The target is a serine/threonine kinase from Cyanobacteriota.

Target sequence: MSEVVLLSDVGADYTKLRALLVASQWKEADEETGRIMLDIADREKEGYLDSDAIKKFPCTDLRTLDELWVGYSKGQFGFSVQRRIYEEVGKDFTKMCDRIGWRQAGNWLNYSSLIFDTNAPLGHLPGGGWIGSFSGLGGIGVMSSWWYSYLASRLEKCNI

Starting nanobody, numbered sequentially along its chain: QVQLVETGGGLVQPGGSLRLSCTASGFTVSKSLMNWVRQAPGKGLEWLSGIEASTGNTYYADSVKGRFTISRDNAKNTLYLQMNSLQPDDTAVYFCAKVVFRRDDSGGFYGPNFYWGQGTQVTVSS

In silico complex, binder last:
């Protein structure tokens, strides 16, 4: 079984993330994914990826992140899995979230309520940073919709 | 030490306007994801508006879109909420909030925490 090749445009170190995914430590892998993305984007102080950071996120690194998640989840998780569902529901973030399990019975889940194992809905992870961070204040899930639209556009441009 | 002080609340008639201010210390407003939230009597917190750090892009809840405007003055390290066309159901305590993402020493993610001040009362009544 071949390992995912760890390529980076900016010298990012994916070895910890790969080890976590190999060990099926899904929550820790999601948190490490967030750390890596904030570090690549120079947004550690802000604590989230703003629209500018997402629009210019390196394609090579975004692909490496996706291939790690897809590969070690046997196709269950990954940004590309989420984007496919997003497109299937007509690019409607709320409907995508209903399908991938970030929203349940009309309620935005907080991060602690995510399912960190493979019995989660298809596309459930990576989930950090945009749903768990904002769900506790009612309408804060709405902020995540524009974040995701930028991410979906970037994934498309990167052919992911 | 992070501190947020909201001011500018008061009593206003329906259709009126108020401008809320939030003066920050211990961090830089323009480098943070800043928000306004409110709590009406007997209800939970409601998010109203946010402004991104680097881009300055603004976002609004449907309930206030077109009536409220978030802005900031970086020189004064101050966040504002201009509220127009106020109605009785806008009566609430208004808070500005900084979103903080935390990780423990092992890199474990603690969900978001919010810093907010004591709030400022807005009452819309004839």
């Amino acid at each position: 079984m071949s390992e995912v090749v760890l390529l980076s445009d900016v010298g990012a170190d994916y070895t910890k993330l790969r080890a976590l995914l190999v060990a099926s430590q899904w929550k820790e892998a999601d948190e490490e994914t967030g750390r890596i993305m904030l570090d690549i984007a120079d947004r550690e102080k802000e604590g989230y990826l703003d629209s500018d950071a997402i629009k210019k996120f390196p394609c090579t690194d975004l692909r490496t992140l996706d291939e790690l998640w897809v590969g070690y989840s046997k196709g269950q998780f990954g940004f590309s899995v989420q984007r496919r569902i997003y497109e299937e529901v007509g690019k409607d973030f709320t409907k995508m979230c209903d399908r991938i399990g970030w929203r349940q019975a009309g309620n935005w889940l907080n991060y602690s309520s995510l399912i960190f194992d493979t019995n989660a809905p298809l596309g459930h992870l990576p989930g950090g940073g945009w749903i768990g961070s904002f769900s506790g204040l009612g309408g804060i899930g709405v902020m995540s919709s524009w974040w995701y639209s930028y991410l979906a556009s970037r994934l498309e441009k990167c052919n992911i | 030490q992070v501190q947020l002080v909201e001011t500018g609340g008061g009593l206003v008639q329906p259709g009126g306007s108020l401008r809320l201010s939030c003066t920050a210390s211990g961090f830089t407003v323009s480098k943070s994801l800043m928000n306004w939230v409110r709590q009406a009597p007997g209800k939970g917190l409601e998010w109203l508006s946010g402004i991104e750090a680097s881009t300055g892009n603004t976002y609004y809840a449907d309930s206030v879109k077109g009536r409220f405007t978030i802005s900031r003055d970086n020189a004064k390290n101050t966040l504002y909420l201009q509220m127009n066309s106020l109605q009785p159901d806008d009566t609430a305590v208004y808070f500005c909030a900084k979103v903080v993402f935390r990780r423990d020493d092992s890199g474990g993610f603690y969900g978001p925490n919010f810093y907010w001040g004591q709030g400022t009362q807005v009452t819309v009544s004839s």

Every structure and binding effect described here is computed, not measured.

Problem: In the first trial, Glu52 in the binder's CDR2 is swapped to Leu. The glutamate rests against target Asp50 and hydrogen-bonds to the side chain and backbone of target Ser51. How does the swap compare with the starting design?

Solution: It is a predicted loss, so the starting design remains the template, the best design so far. The variant cannot be placed on the target with confidence. Leucine's side chain forms no hydrogen bonds, which probably costs the binder its hold on target Ser51.

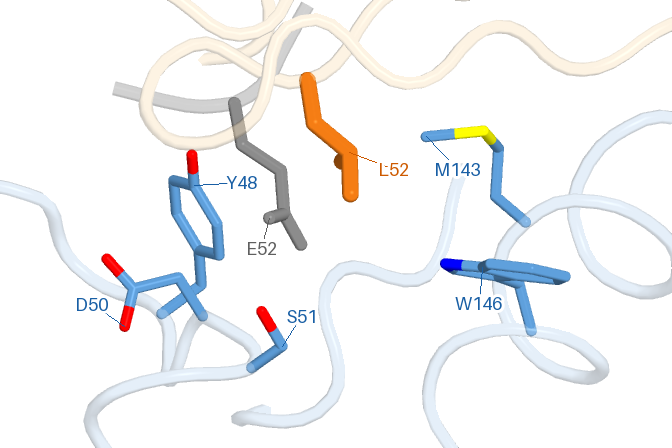
Glu52 to Leu, with the old side chain gray, the new one orange, and target residues including Asp50 and Ser51 blue. These views use one predicted model apiece and draw its polar contacts as dashes; only those that persist from model to model count as bonds in the text.

Problem: Phe101 in CDR3 lies against target Gly47, Tyr48 and Phe134. What happens when it becomes Leu?

Solution: The swap is predicted to be harmless but no real help, and the template stays. Leu101 keeps only the contact with target Gly47. Binder Phe114 picks up target Phe134, while binder Thr55 leaves target Asp52. The help from Phe114 may offset the missing ring.

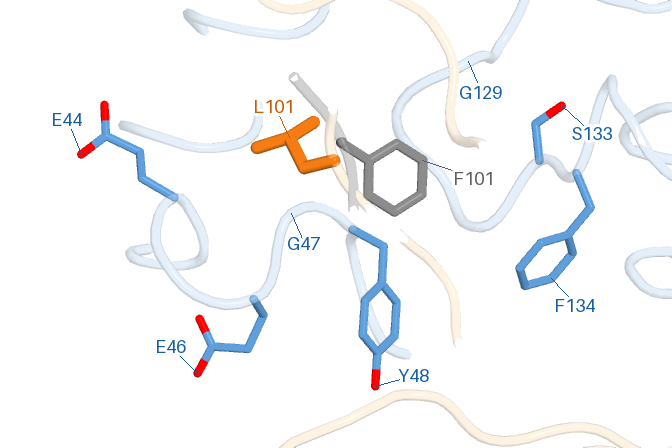
Phe101 to Leu beside target Gly47, Tyr48 and Phe134.

Problem: Tyr59 in CDR2 leans on target Trp146. How does Tyr59 to Asn fare?

Solution: Predicted affinity rises sharply, and Asn59 enters the template. The asparagine still meets target Trp146. Binder Phe114 gains target Met143, while binder Trp47 loses target Gly139 and the backbone of binder Ala53 loses its hydrogen bond to target Tyr48. A small polar side chain may fit beside the tryptophan more comfortably than a bulky ring, letting the binder settle differently.

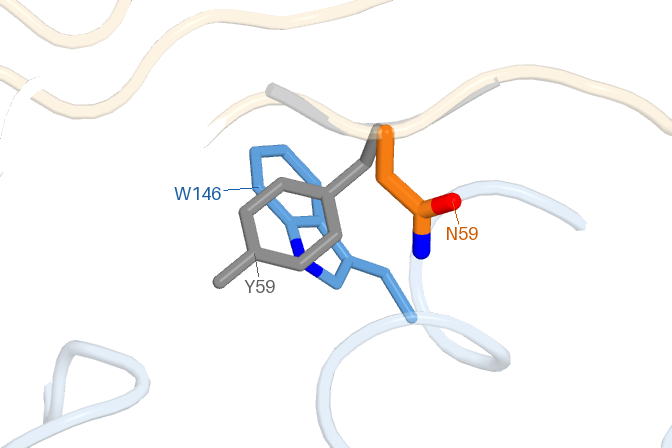
Tyr59 to Asn beside target Trp146, with the old binder overlaid on the new pose.

Problem: Binder Glu52 now touches target Asp50, Ser51 and Trp146, with hydrogen bonds to Ser51 and Trp147. What does Glu52 to His do?

Solution: The variant is far inferior by the score, and its position on the target is uncertain. Histidine is polar, but its ring probably cannot reproduce the reach and geometry with which a carboxylate accepts these hydrogen bonds.

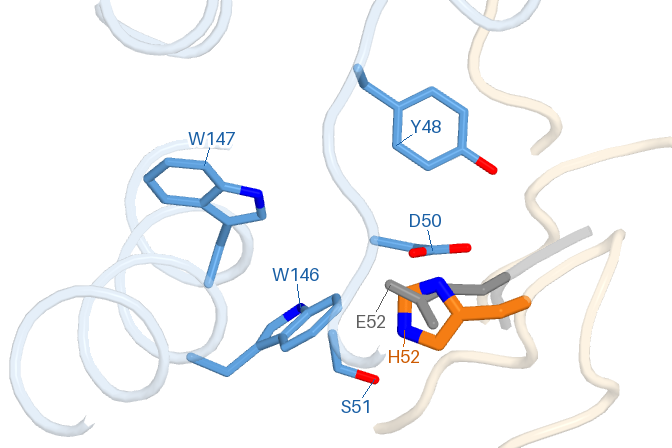
Glu52 to His among target Asp50, Ser51, Trp146 and Trp147.

Problem: This trial pairs Lys31 to Glu in CDR1 with Phe109 to Tyr in CDR3. Lys31 has no lasting contact with the target, and Phe109 only grazes target Glu31 and Tyr111. What is the result?

Solution: The pair brings a predicted gain, and both swaps join the template. Binder Glu31 also makes no lasting contact, whereas Tyr109 nestles against target Tyr111 and Gly129 and hydrogen-bonds to the Gly129 backbone. Binder Phe114 loses target Met143. The added hydroxyl plausibly anchors a loose ring, but the charge reversal at position 31 comes with it, so neither swap can take sole credit.

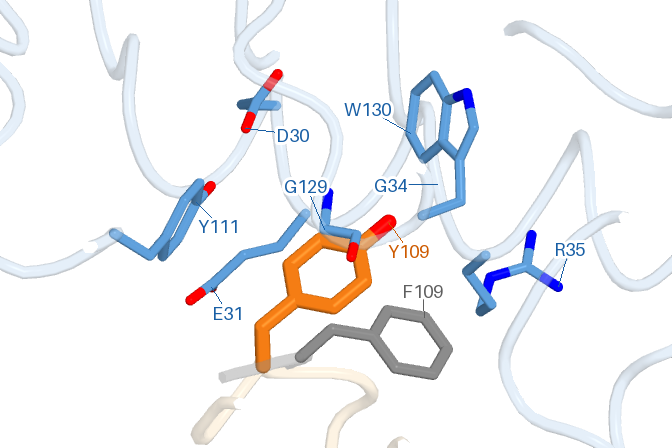
Phe109 to Tyr near target Glu31, Tyr111 and Gly129.

Problem: In CDR2, Gly50 brushes target Trp146 and Asn59 sits against it. What follows from Gly50 to Trp together with Asn59 to Ile?

Solution: A large predicted loss follows. Trp50 presses on target Met143 and Trp146, and Ile59 also touches that tryptophan. However, binder Glu52 loses its hydrogen bond to target Trp147, and binder Tyr109 leaves target Tyr111. The extra bulk may push established contacts apart, though this trial does not separate the swaps.

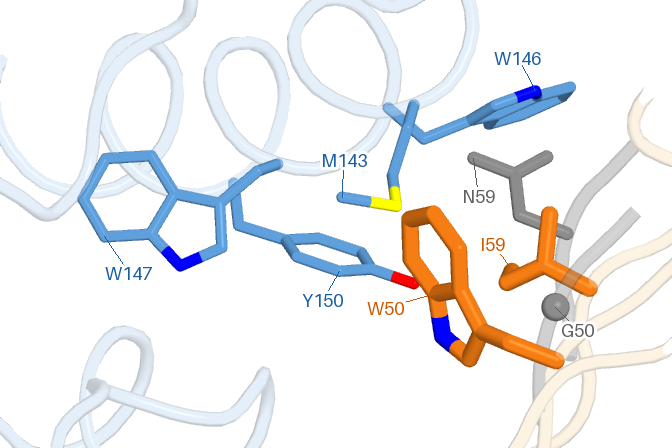
Gly50 to Trp and Asn59 to Ile beside target Met143, Trp146 and Trp147.

Problem: Binder Asn35 lightly touches target Met143, and binder Ile51 lightly touches target Trp146. What if both become Phe?

Solution: Together they are predicted to be very harmful. Phe35 reaches target Val142, and Phe51 holds no consistent contact. These contacts do not explain the size of the loss; one or both rings may disturb the nanobody's own packing.

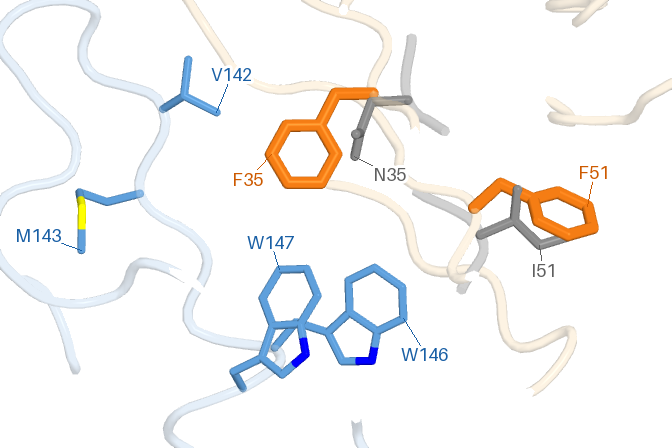
Asn35 to Phe and Ile51 to Phe, with target Val142, Met143 and Trp146.

Problem: Binder Glu52 hydrogen-bonds to target Ser51 and Trp147 while lying near the like charge of target Asp50. Binder Tyr109 engages target Tyr111 and Gly129. How do Glu52 to Trp and Tyr109 to Met fare together?

Solution: Predicted affinity falls steeply, and no reliable bound arrangement emerges. The swaps remove both the carboxylate and the hydroxyl, which probably outweighs any relief from charge repulsion. Each swap's share is unknown.

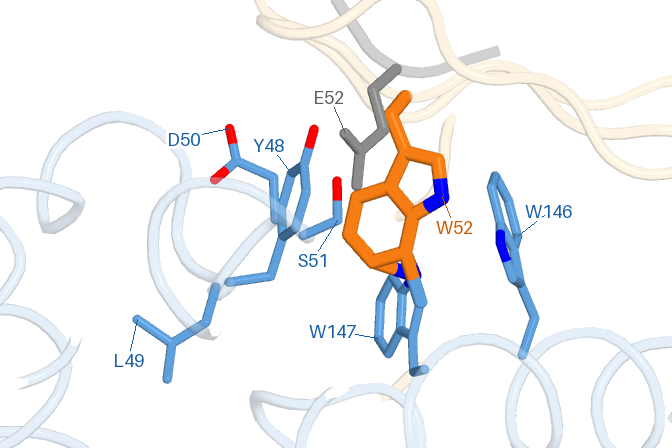
Glu52 to Trp among target Asp50, Ser51, Trp146 and Trp147.

Problem: Binder Asn59 rests on target Trp146. With Glu31 and Tyr109 now in the template, what does Asn59 to Tyr do?

Solution: The return to tyrosine is far inferior by the score. Tyr59 touches target Trp146 and Tyr150, and binder Val37 gains target Leu137. But binder Glu52 loses contact with target Trp146, and binder Asn57 loses its hydrogen bond to target Asp52. The ring seems to win its contacts at the expense of its CDR2 neighbours.

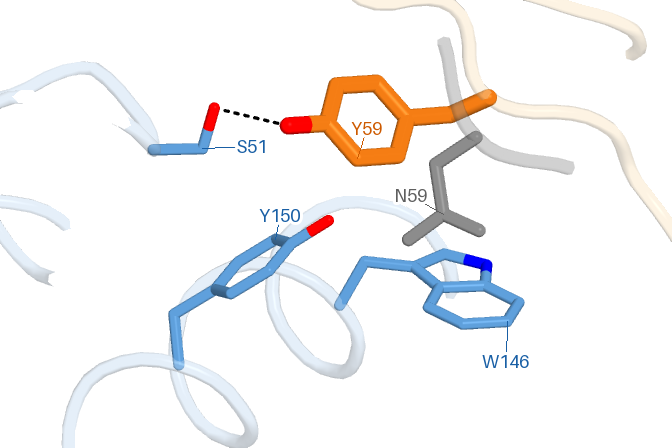
Asn59 to Tyr, with target Ser51, Trp146 and Tyr150.

Problem: Binder Asn59, next to target Trp146, is swapped to Ile with no other change. How does this compare with the template?

Solution: It is a predicted loss. Ile59 keeps the tryptophan contact, but the hydrogen bond from binder Asn57 to target Asp52 disappears. Since isoleucine is fairly close to asparagine in size, polarity or shape probably matters here as well as bulk.

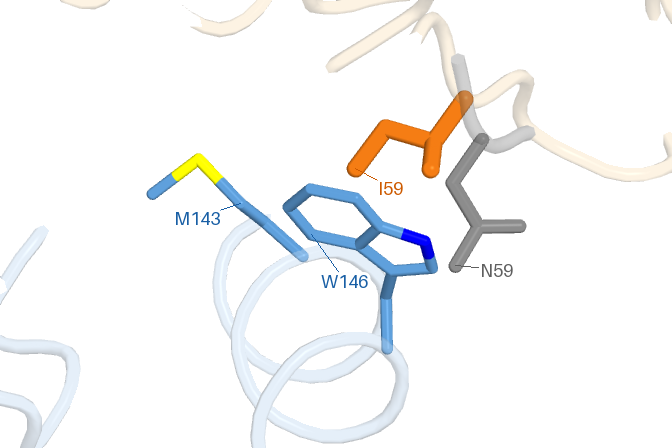
Asn59 to Ile beside target Met143 and Trp146.

Problem: Binder Thr58 skims target Trp146, and binder Phe114 lies against target Leu137 and Ile140. What comes of Thr58 to Ser with Phe114 to His?

Solution: The pair is predicted to be strongly harmful. Ser58 still skims the tryptophan, but His114 hardly reaches the leucine and isoleucine. Binder Asn57 loses its bond to target Asp52, and binder Tyr109 parts from target Tyr111. A polar ring likely suits this greasy patch poorly, although the serine may contribute.

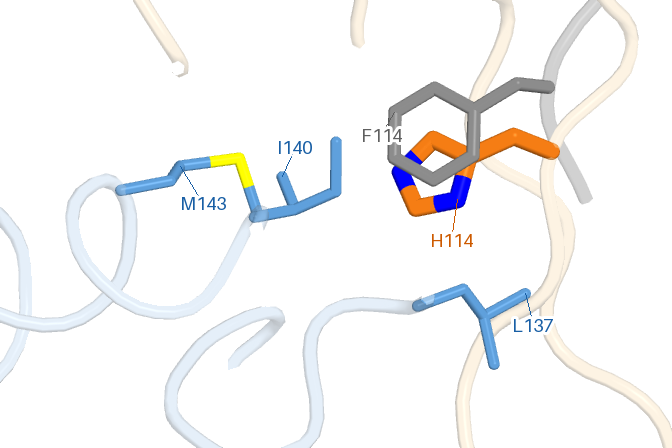
Phe114 to His facing target Leu137, Ile140 and Met143.

Problem: Binder Phe101 contacts target Gly47 and Tyr48 in the template. What is the effect of Phe101 to Pro?

Solution: Predicted affinity falls a long way. The binder shifts, with Pro101 meeting target Glu46, and binder Val99, Tyr110 and Pro112 finding target Tyr48, Glu31 and Trp130, respectively. Binder Thr55 and Asn57 release target Asp52, and binder Tyr109 releases target Tyr111. Given that leucine is tolerated in the earlier trial, proline's constraint on the backbone is a likelier cause than the missing aromatic ring alone.

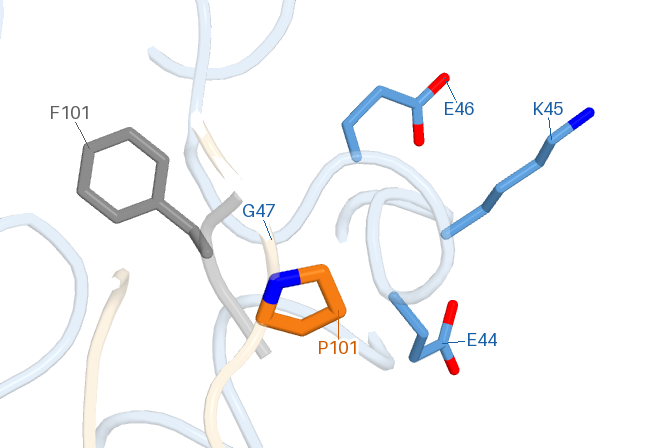
Phe101 to Pro near target Glu46 and Gly47, with the old binder overlaid on the new pose.

Problem: This trial combines Phe101 to Met with Gly108 to Ala in CDR3. Phe101 touches target Gly47 and Tyr48, while Gly108 just reaches target Glu31. How does the combination do?

Solution: The outcome is a large predicted loss. Met101 touches target Gly47, Gly132 and Ser133 but not Tyr48, and Ala108 stays at the fringe of target Glu31. Binder Asn57 loses its bond to target Asp52. Methionine may fit poorly, or alanine may restrict a turn that needs glycine; the trial cannot tell these apart.

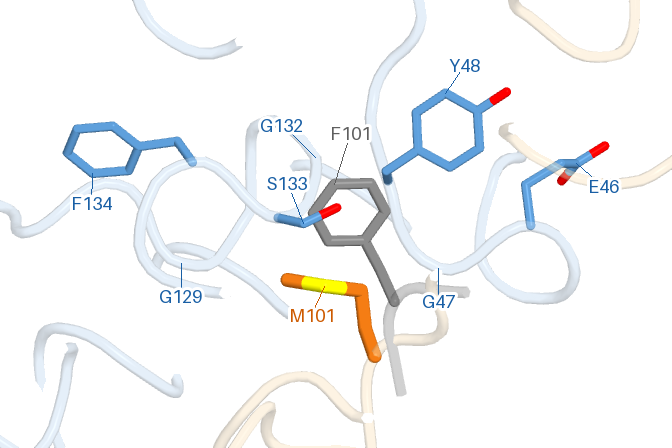
Phe101 to Met among target Gly47, Tyr48, Gly132 and Ser133.

Problem: Gly107 in CDR3 makes only glancing contact with target Glu31. What does Gly107 to Tyr bring?

Solution: The variant is inferior by the score. Tyr107 makes the same faint contact, so the interface offers no clear explanation. The loop may depend on backbone angles that glycine adopts most easily.

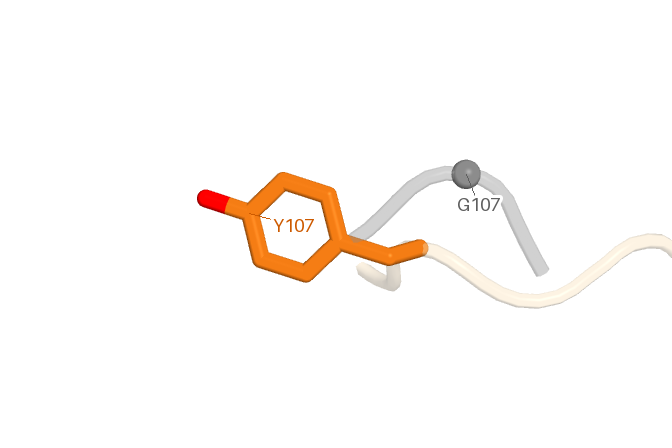
Gly107 to Tyr, with no target residue near enough to show.

Problem: Leu33 in CDR1 sits against target Tyr48 and Trp147. How does the design respond to Leu33 to Trp?

Solution: Predicted affinity falls sharply. Trp33 keeps those partners and adds target Gly132, Met143 and Trp146. Meanwhile, the hydrogen bonds from binder Glu52 to target Trp147 and from binder Asn57 to target Asp52 are lost. The large indole probably crowds the polar network next door, and its added packing does not make up for that.

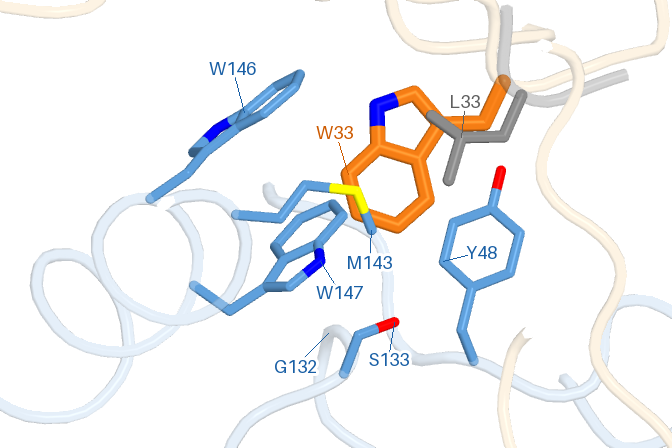
Leu33 to Trp among target Tyr48, Met143, Trp146 and Trp147.

Problem: Asn113 in CDR3 has no persistent contact with the target. What happens with Asn113 to Lys?

Solution: The swap is predicted to be helpful, and Lys113 joins the template. The lysine has no persistent contact either, but binder Arg103 gains a hydrogen bond to the backbone of target Gly129. The benefit therefore looks indirect, perhaps arising from the loop's shape or charge.

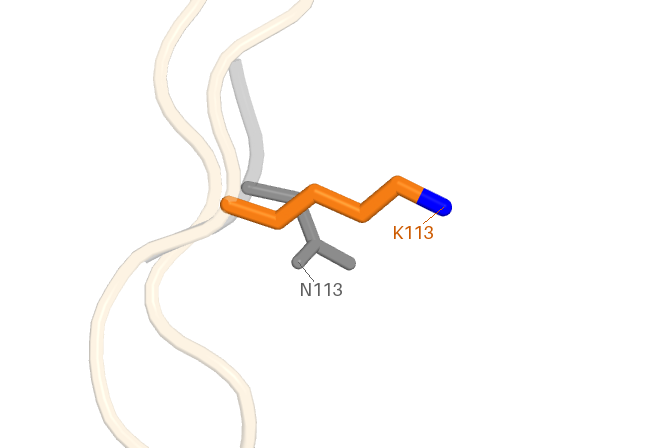
Asn113 to Lys, with no target residue near enough to show.

Problem: Binder Gly107, at the edge of target Glu31, is swapped to Asn. How does it fare against the updated template?

Solution: This is a predicted loss. Asn107 has no stable target contact. Binder Glu52 is no longer close to the like charge of target Asp50, but binder Asn57 and Arg103 lose their hydrogen bonds to target Asp52 and Gly129, respectively. With both tyrosine and asparagine inferior here, glycine's flexibility is a plausible explanation.

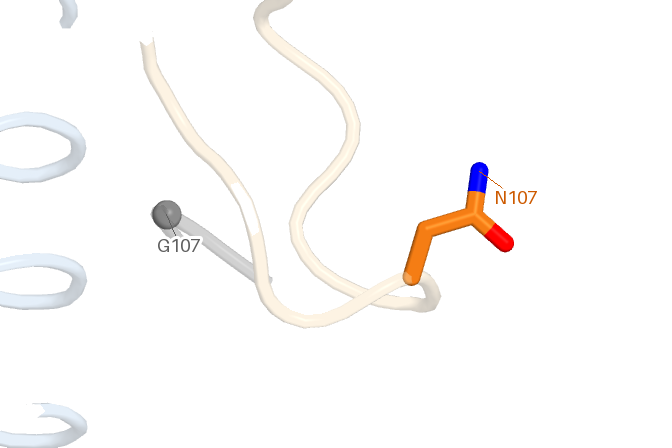
Gly107 to Asn, with the old binder overlaid on the new pose and no target residue near enough to show.

The best design overall carries Lys31 to Glu, Tyr59 to Asn, Phe109 to Tyr and Asn113 to Lys. It is far superior to the start by the score, and its interface is predicted with confidence.

Final sequence: QVQLVETGGGLVQPGGSLRLSCTASGFTVSESLMNWVRQAPGKGLEWLSGIEASTGNTNYADSVKGRFTISRDNAKNTLYLQMNSLQPDDTAVYFCAKVVFRRDDSGGYYGPKFYWGQGTQVTVSS

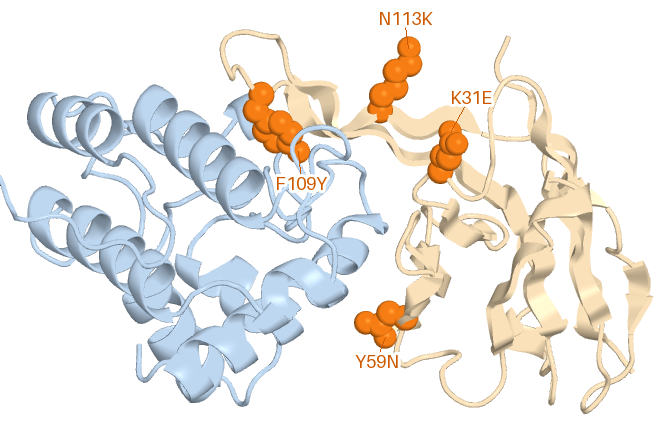
The whole final complex, with the target pale blue, the binder pale orange and the side chains that differ from the start as orange spheres.

Against this target, the predictions favor a compact, polar CDR2. Binder Glu52 supplies a carboxylate for target Ser51 and Trp147, binder Asn57 hydrogen-bonds to target Ser51 and Asp52, and binder Thr55 rests on target Asp50 and Asp52. Beside target Trp146, binder position 59 does better with a small polar asparagine than with tyrosine or isoleucine.

Around this network, they favor hydrophobic side chains of fitting size: binder Leu33 on target Tyr48 and Trp147, and binder Val37, Trp47 and Phe114 over the patch formed by target Leu137, Ile140 and Met143. Binder position 101 accepts phenylalanine or leucine next to target Gly47. Also in CDR3, Tyr109 lies against target Glu31, Tyr111 and Gly129, while Arg103 bonds to the target backbone at Gly47 and Gly129, apparently helped by binder Lys113.

The predictions disfavor replacing binder Glu52 or Gly107, putting proline at 101, and enlarging Leu33 to tryptophan. On the weaker evidence of paired swaps, they also disfavor large rings at binder positions 35, 50 and 51 and a polar ring at 114. Added bulk repeatedly fares worse when it comes at the cost of the CDR2 hydrogen bonds.